# Mutating a nanobody against a Maricaulis addiction module component

The target was an addiction module component from Maricaulis, or possibly one domain of it: MTKVDFEKALLDPAGTFDEPEDVVRNDALSREQKKEILERWQHDAEELVVASGEGMPGGGETQLRKVGKALDAV

The starting nanobody was: QVQLVESGGGLVQAGGSLTLSCVASGRTSIILEMGWFRQAPGKEREFVAAIRRYPASTNYADSVKGRFTISRDDAKNTVYLQMNSLKPEETAVYYCAALTRRYLPLSLETADYWGQGTQVTVSS

Predicted starting complex, target first:
Amino acid sequence: MTKVDFEKALLDPAGTFDEPEDVVRNDALSREQKKEILERWQHDAEELVVASGEGMPGGGETQLRKVGKALDAV
Amino acid sequence: QVQLVESGGGLVQAGGSLTLSCVASGRTSIILEMGWFRQAPGKEREFVAAIRRYPASTNYADSVKGRFTISRDDAKNTVYLQMNSLKPEETAVYYCAALTRRYLPLSLETADYWGQGTQVTVSS
């Protein structure tokens, strides 16, 4: 089993995992830990969507969809 | 929802020291930066210090550099402001603030949550 530094994963989900789905599939994480990580990731993605709507570039909509799907699976 | 509760304010003589605490509760996992602002009577609220969890960093207003130190205890969801060599002009209500956004720094405009404030009075 790959150990996961939960604090790093929580503070920087996109820098720790390739995809939101990888959080769901990680057996070293509890259900609560998975939820916290994905909620941080969702919050970050929402921030990028807002920034894009204000003229700043971002990829938040694709990430937001993937995070939402992952959250439903937890 | 995040709640912030300040403590540690009080009366201190000029040149003295005081430690402020801010305890965060609720959904604290989304907090990336916490800090302190202050508002003297009749003046605008101003930035004092901030500490960011990731990337780890601290930032201070020029007026307090070398005298104030901000620190964080992640296990307790608590941020501390150690204030040394206090001056009478630092009499103010000190407010804790928290930022949940990754792509913006903590400021008056960006803070997502505020505490109710704690009074610091520095007597001359």
């Amino acid at each position: 089993m790959t150990k996961v530094d939960f604090e790093k994963a929580l503070l920087d989900p996109a820098g720790t995992f390739d995809e939101p789905e990888d959080v769901v599939r990680n057996d070293a994480l509890s259900r609560e830990q998975k939820k916290e990580i994905l909620e941080r990731w969702q919050h970050d993605a929402e921030e990028l969507v807002v920034a894009s709507g204000e003229g700043m570039p971002g990829g938040g909509e694709t990430q937001l969809r993937k995070v939402g799907k992952a959250l439903d699976a937890v | 929802q995040v709640q912030l509760v300040e403590s540690g304010g009080g009366l201190v003589q000029a040149g003295g020291s005081l430690t402020l605490s801010c305890v965060a509760s609720g959904r604290t996992s989304i907090i990336l930066e916490m800090g302190w602002f202050r508002q003297a009577p009749g003046k605008e609220r101003e930035f004092v210090a901030a500490i960011r969890r990731y990337p780890a960093s601290t930032n201070y207003a020029d007026s307090v550099k070398g005298r104030f130190t901000i620190s964080r205890d992640d296990a307790k969801n608590t941020v501390y402001l150690q204030m040394n060599s206090l001056k009478p002009e630092e009499t103010a209500v000190y407010y804790c603030a928290a930022l949940t956004r990754r792509y913006l720094p903590l400021s008056l405009e960006t803070a997502d949550y505020w505490g109710q404030g704690t009074q610091v009075t520095v007597s001359s």

The site was mostly helical. It included the target's L10, L11 and neighboring loop residue D12, plus a largely charged stretch from E36 to L48.

All structures and binding effects here came from a prediction model, not from experiments. Numbering is sequential along each chain, with no antibody scheme. Each design was compared with the reference, the best design up to that point.

## T100W and R102P

Changing T to W at position 100 and R to P at position 102 was predicted to diminish binding. In CDR3, T100 had hydrogen-bonded to target R40 and H43, and R102 had formed a salt bridge with target D44. The model could not place the variant reliably, and neither mutation could be singled out.

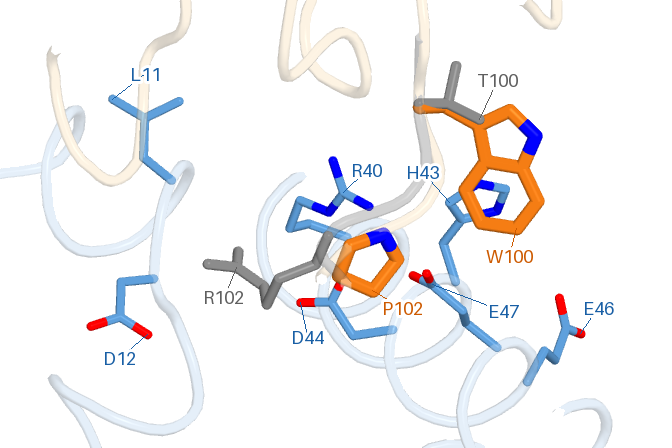
T100W and R102P overlaid on the reference pose near target R40, H43 and D44, with old side chains gray, new ones orange and target residues blue. Here and below, any dashes link polar atoms that lie close in one sampled model; the text follows the consensus of the predictions, so the two can differ.

## I30V and I31T

With I to V at position 30 and I to T at position 31, predicted binding hardly moved. CDR1 residue 30 kept its hydrogen bond to target R40, which used the binder's backbone. Residue 31 lost only a glancing touch with R40.

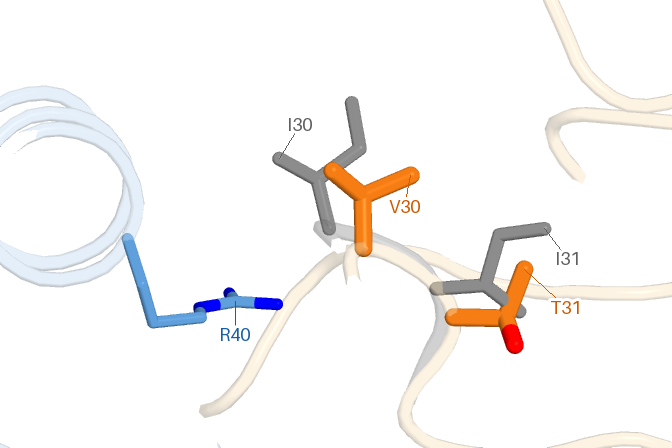
I30V and I31T beside target R40.

## L32F and L104I

L to F at position 32, with L to I at position 104, gave a comparable predicted binder. The ring rested against target R40 as the leucine had, and residue 104 still only grazed target E47.

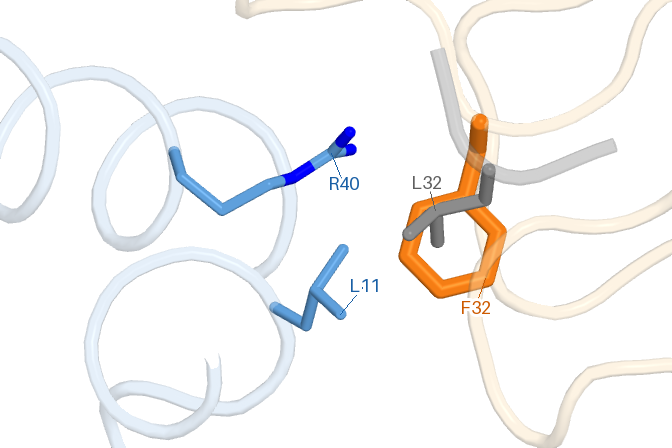
L32F with target L11 and R40.

## R102Y

R to Y at position 102 made the nanobody far less likely to bind, by the model. Besides pairing with target D44, arginine had hydrogen-bonded to the backbone of target L11, linking both parts of the site. No dependable pose emerged for tyrosine, which probably lacked the charge and flexibility for that job.

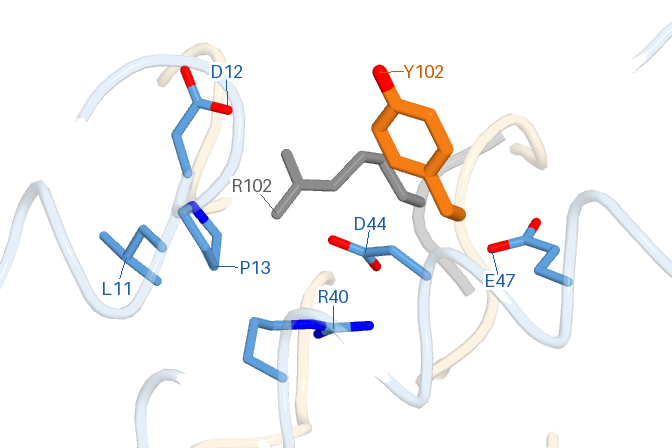
R102Y overlaid on the reference pose near target L11, R40 and D44.

## R53F

Swapping R to F at position 53 was predicted to boost binding, and this design became the reference. Both side chains lay against target L11 from CDR2. A nonpolar ring plausibly suited that leucine better than a charged group did.

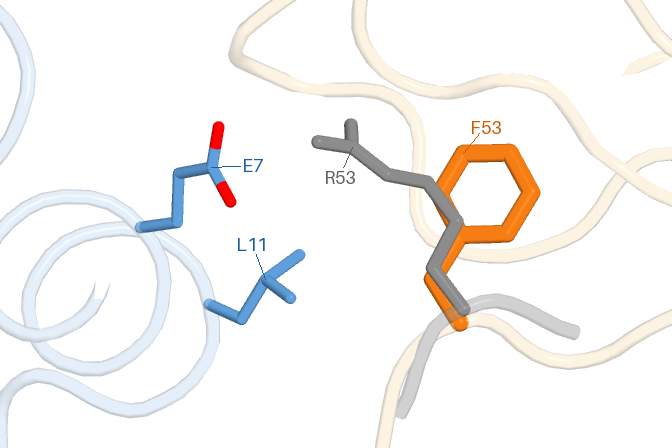
R53F with target E7 and L11.

## F53W and R102P

F to W at position 53 plus R to P at position 102 produced a much poorer predicted binder, with no trustworthy pose. Proline could not supply arginine's salt bridge to target D44, so the design said little about tryptophan beside target L11.

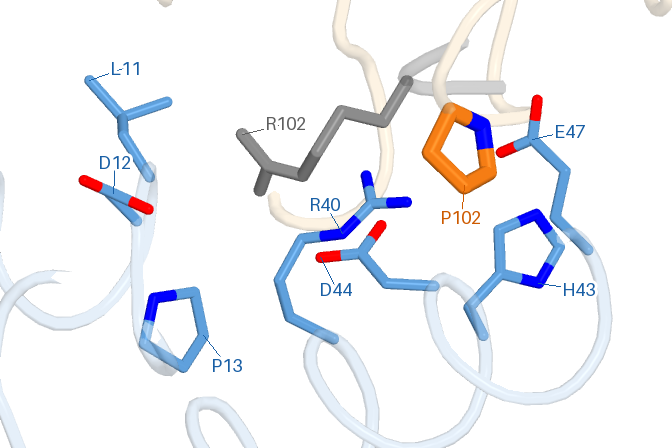
R102P overlaid on the reference pose near target L11, D44 and E47.

## R27K

Predicted binding held steady after R to K at position 27. The CDR1 salt bridge to target E39 faded to a marginal contact, suggesting that it had contributed little.

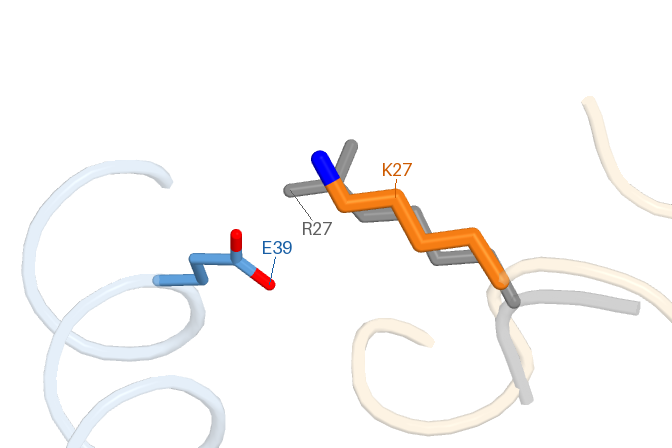
R27K beside target E39.

## L32N

The design with L to N at position 32 was expected to be a far weaker binder. Leucine had leaned on target R40, whereas the variant found no convincing pose. Arginine has a hydrocarbon stem, which a small polar amide would probably cover poorly.

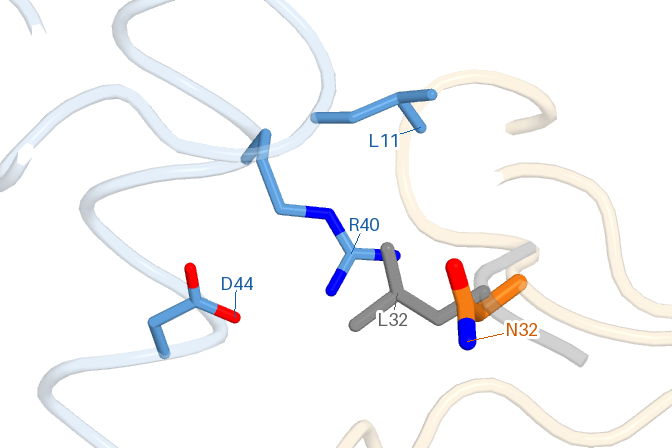
L32N with target L11, R40 and D44.

## L32T and Y103A

Combining L to T at position 32 with Y to A at position 103 was predicted to diminish binding sharply. Both mutations shrank side chains that had lain against the target, L32 at R40 and Y103 at E47 and L48. The pose became uncertain, and either loss could have been responsible.

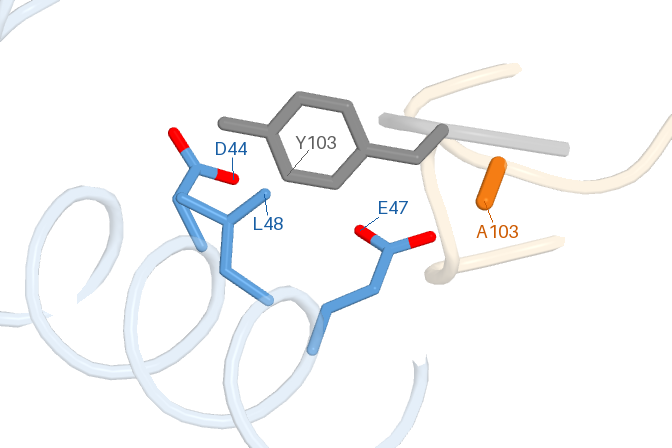
Y103A with target D44, E47 and L48.

## L32M and Y103I

L to M at position 32 and Y to I at position 103 yielded a poorer predicted binder. Methionine maintained contact with target R40. Isoleucine kept the backbone hydrogen bond to target E47 but no longer reached L48, a possible cause that the paired mutations left unproven.

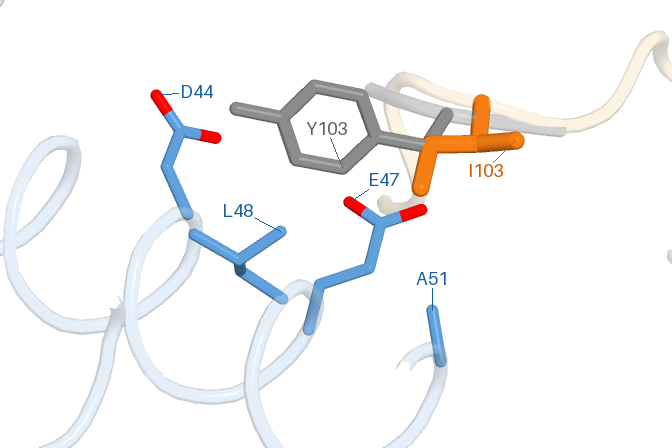
Y103I with target E47, L48 and A51.

## I31E and R102Y

By the model, I to E at position 31 with R to Y at position 102 was much less likely to bind. No reliable pose was found. Tyrosine alone had already caused a similar drop, so the effect of a glutamate near target R40 stayed unknown.

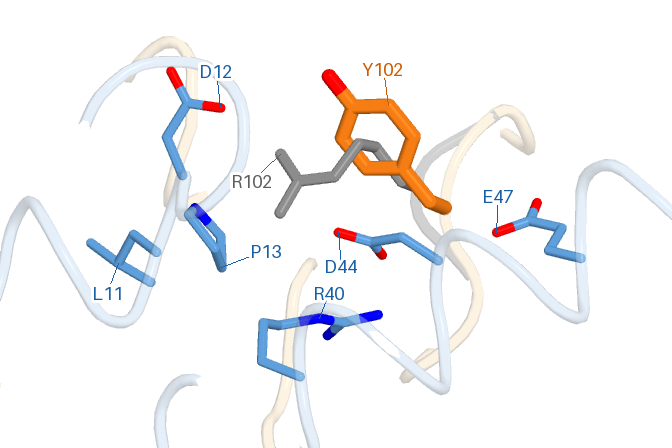
R102Y overlaid on the reference pose near target L11, D44 and E47.

## T100S and R101N

A weaker binder was expected from T to S at position 100 and R to N at position 101. Serine held target H43 but lost the backbone hydrogen bond to R40. Asparagine gained a hydrogen bond to target E47, while binder Y103 lost its own, as did binder Y54 with target D12. The new bond apparently did not compensate.

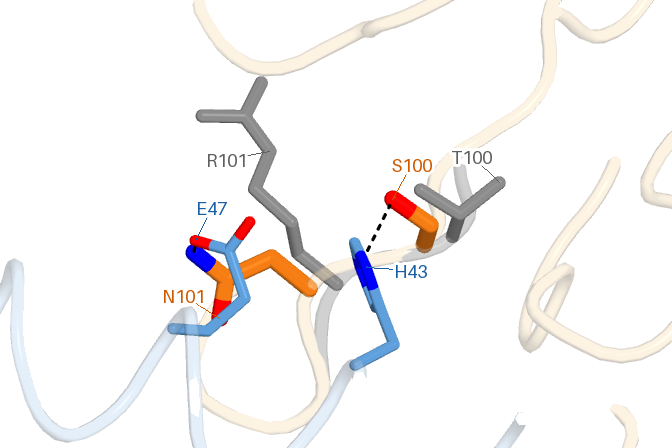
T100S and R101N with target H43 and E47.

## L32Y and T100Q

L to Y at position 32 alongside T to Q at position 100 gave a far poorer predicted binder, without a credible pose. Larger polar side chains may have fitted badly around target R40 and H43, though their effects could not be separated.

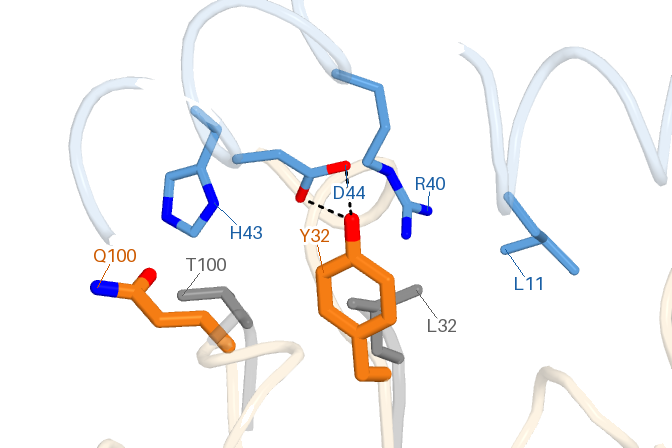
L32Y and T100Q with target L11, R40 and H43.

## S29H

With S to H at position 29, the nanobody was more likely to bind, by the model, and became the new reference. Serine had touched only target L10. Histidine kept that contact, reached target E36 and hydrogen-bonded to E39, probably because its larger ring offered both surface and a hydrogen-bond donor.

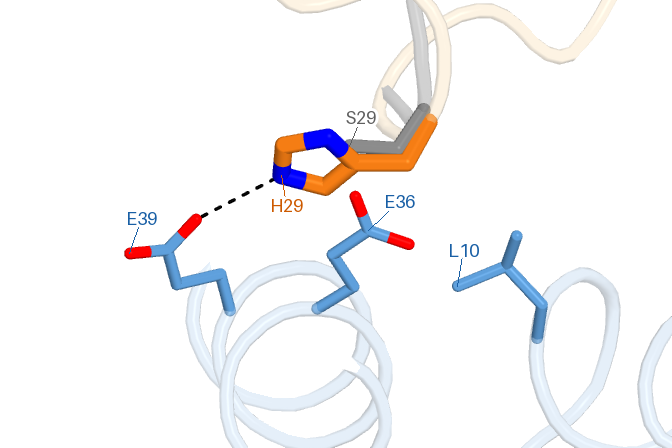
S29H with target L10, E36 and E39.

## I30L and L108G

I to L at position 30 together with L to G at position 108 was predicted to boost binding, and both were carried forward. Leucine kept the backbone bond to target R40 and settled against H43, although binder T100 lost its backbone bond to that histidine. Position 108 had no lasting target contact before or after, but an indirect contribution remained possible.

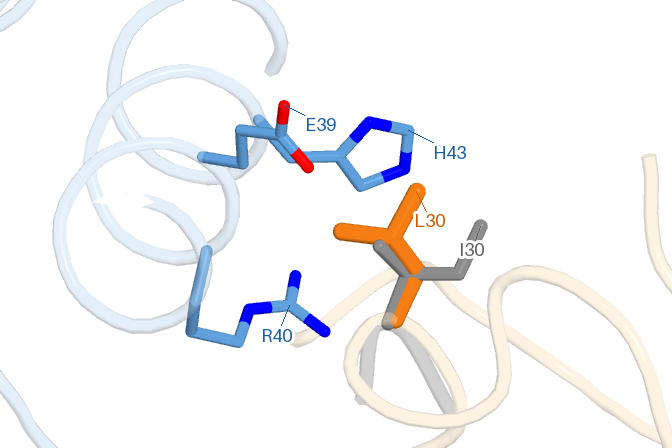
I30L with target E39, R40 and H43.

## Y54F and A56P

Y to F at position 54 and A to P at position 56 left predicted binding about level. The ring stayed against target L11 and D12 and also met K8. Residue 56 remained off the interface.

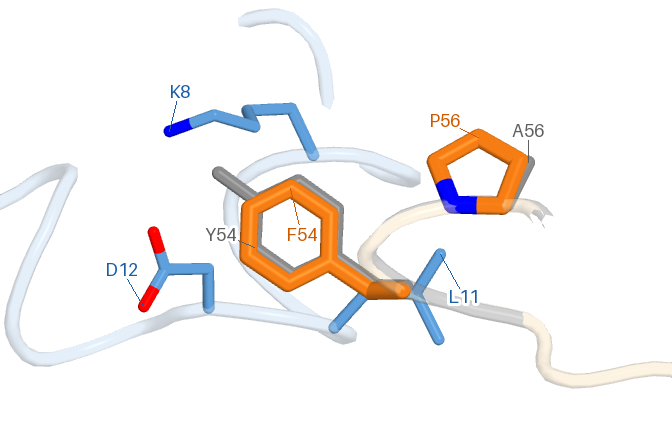
Y54F and A56P with target K8, L11 and D12.

## R102Q

Replacing the side chain with R to Q at position 102 made a poorer predicted binder. Glutamine preserved the hydrogen bond to target L11's backbone, but the salt bridge to D44 became a neutral hydrogen bond, and binder F53 slipped off L11. The positive charge seemed worth having despite its closeness to target R40.

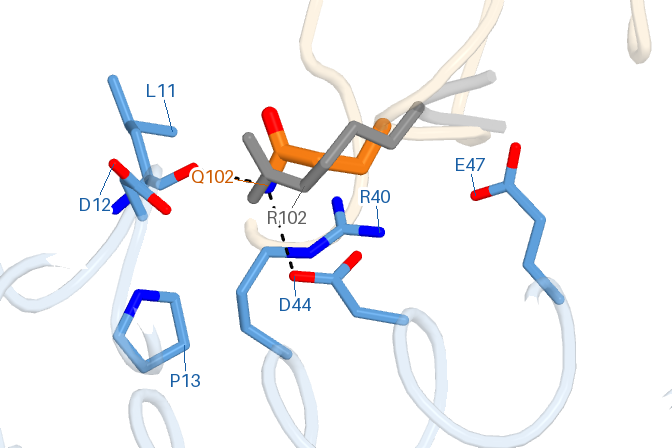
R102Q with target L11, R40 and D44.

## L32F and Y103I

Pairing L to F at position 32 with Y to I at position 103 was expected to give a much weaker binder. Residue 32 shifted from target R40 to L11, and isoleucine again missed target L48. F32 had been tolerated earlier, which cast suspicion on I103, although the surrounding sequence now differed.

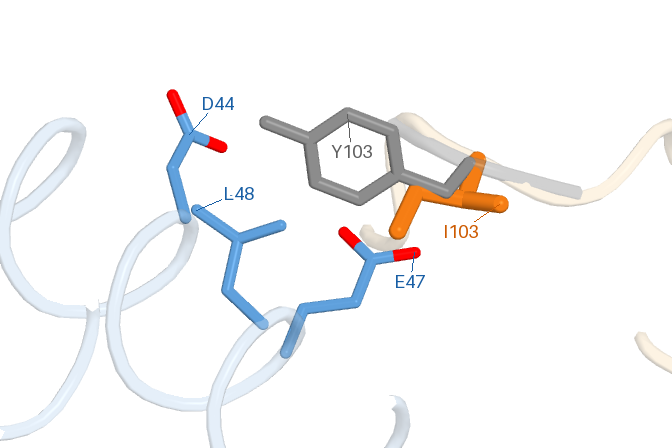
Y103I with target D44, E47 and L48.

## Y54F

On its own, Y to F at position 54 made no clear difference to predicted binding. Contacts with target L11 and D12 persisted, and K8 was added. The hydroxyl appeared dispensable.

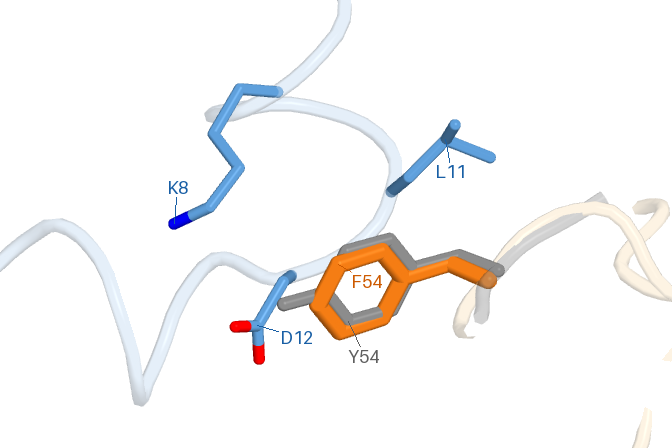
Y54F with target K8, L11 and D12.

## The final design

The best design overall carried S to H at position 29, I to L at position 30, R to F at position 53 and L to G at position 108. It was a far better predicted binder than the start, with a confidently modelled interface.

Its sequence was: QVQLVESGGGLVQAGGSLTLSCVASGRTHLILEMGWFRQAPGKEREFVAAIRFYPASTNYADSVKGRFTISRDDAKNTVYLQMNSLKPEETAVYYCAALTRRYLPLSGETADYWGQGTQVTVSS

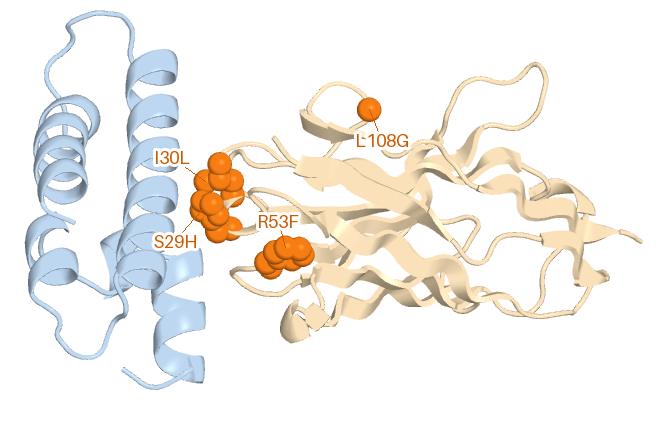
The final complex, with the target pale blue, the binder pale orange and side chains that differ from the start as orange spheres.

## What this target wants from a binder

In CDR3, the predictions favored R102, linking target D44 to the backbone of L11. They also favored keeping the compact T100 at target H43 and the aromatic Y103 across target E47 and L48, though those two were only mutated alongside other positions.

In CDR1, they favored H29 reaching target L10, E36 and E39, and a sizeable nonpolar residue at 32 against target R40. L30 beside target H43 was favored in combination with G108. In CDR2, they favored F53 against target L11, with either Y or F at 54.

The changes to avoid, by the model, were removing the charge at 102, putting a small polar residue at 32 and, less certainly, enlarging 100 or shrinking 103.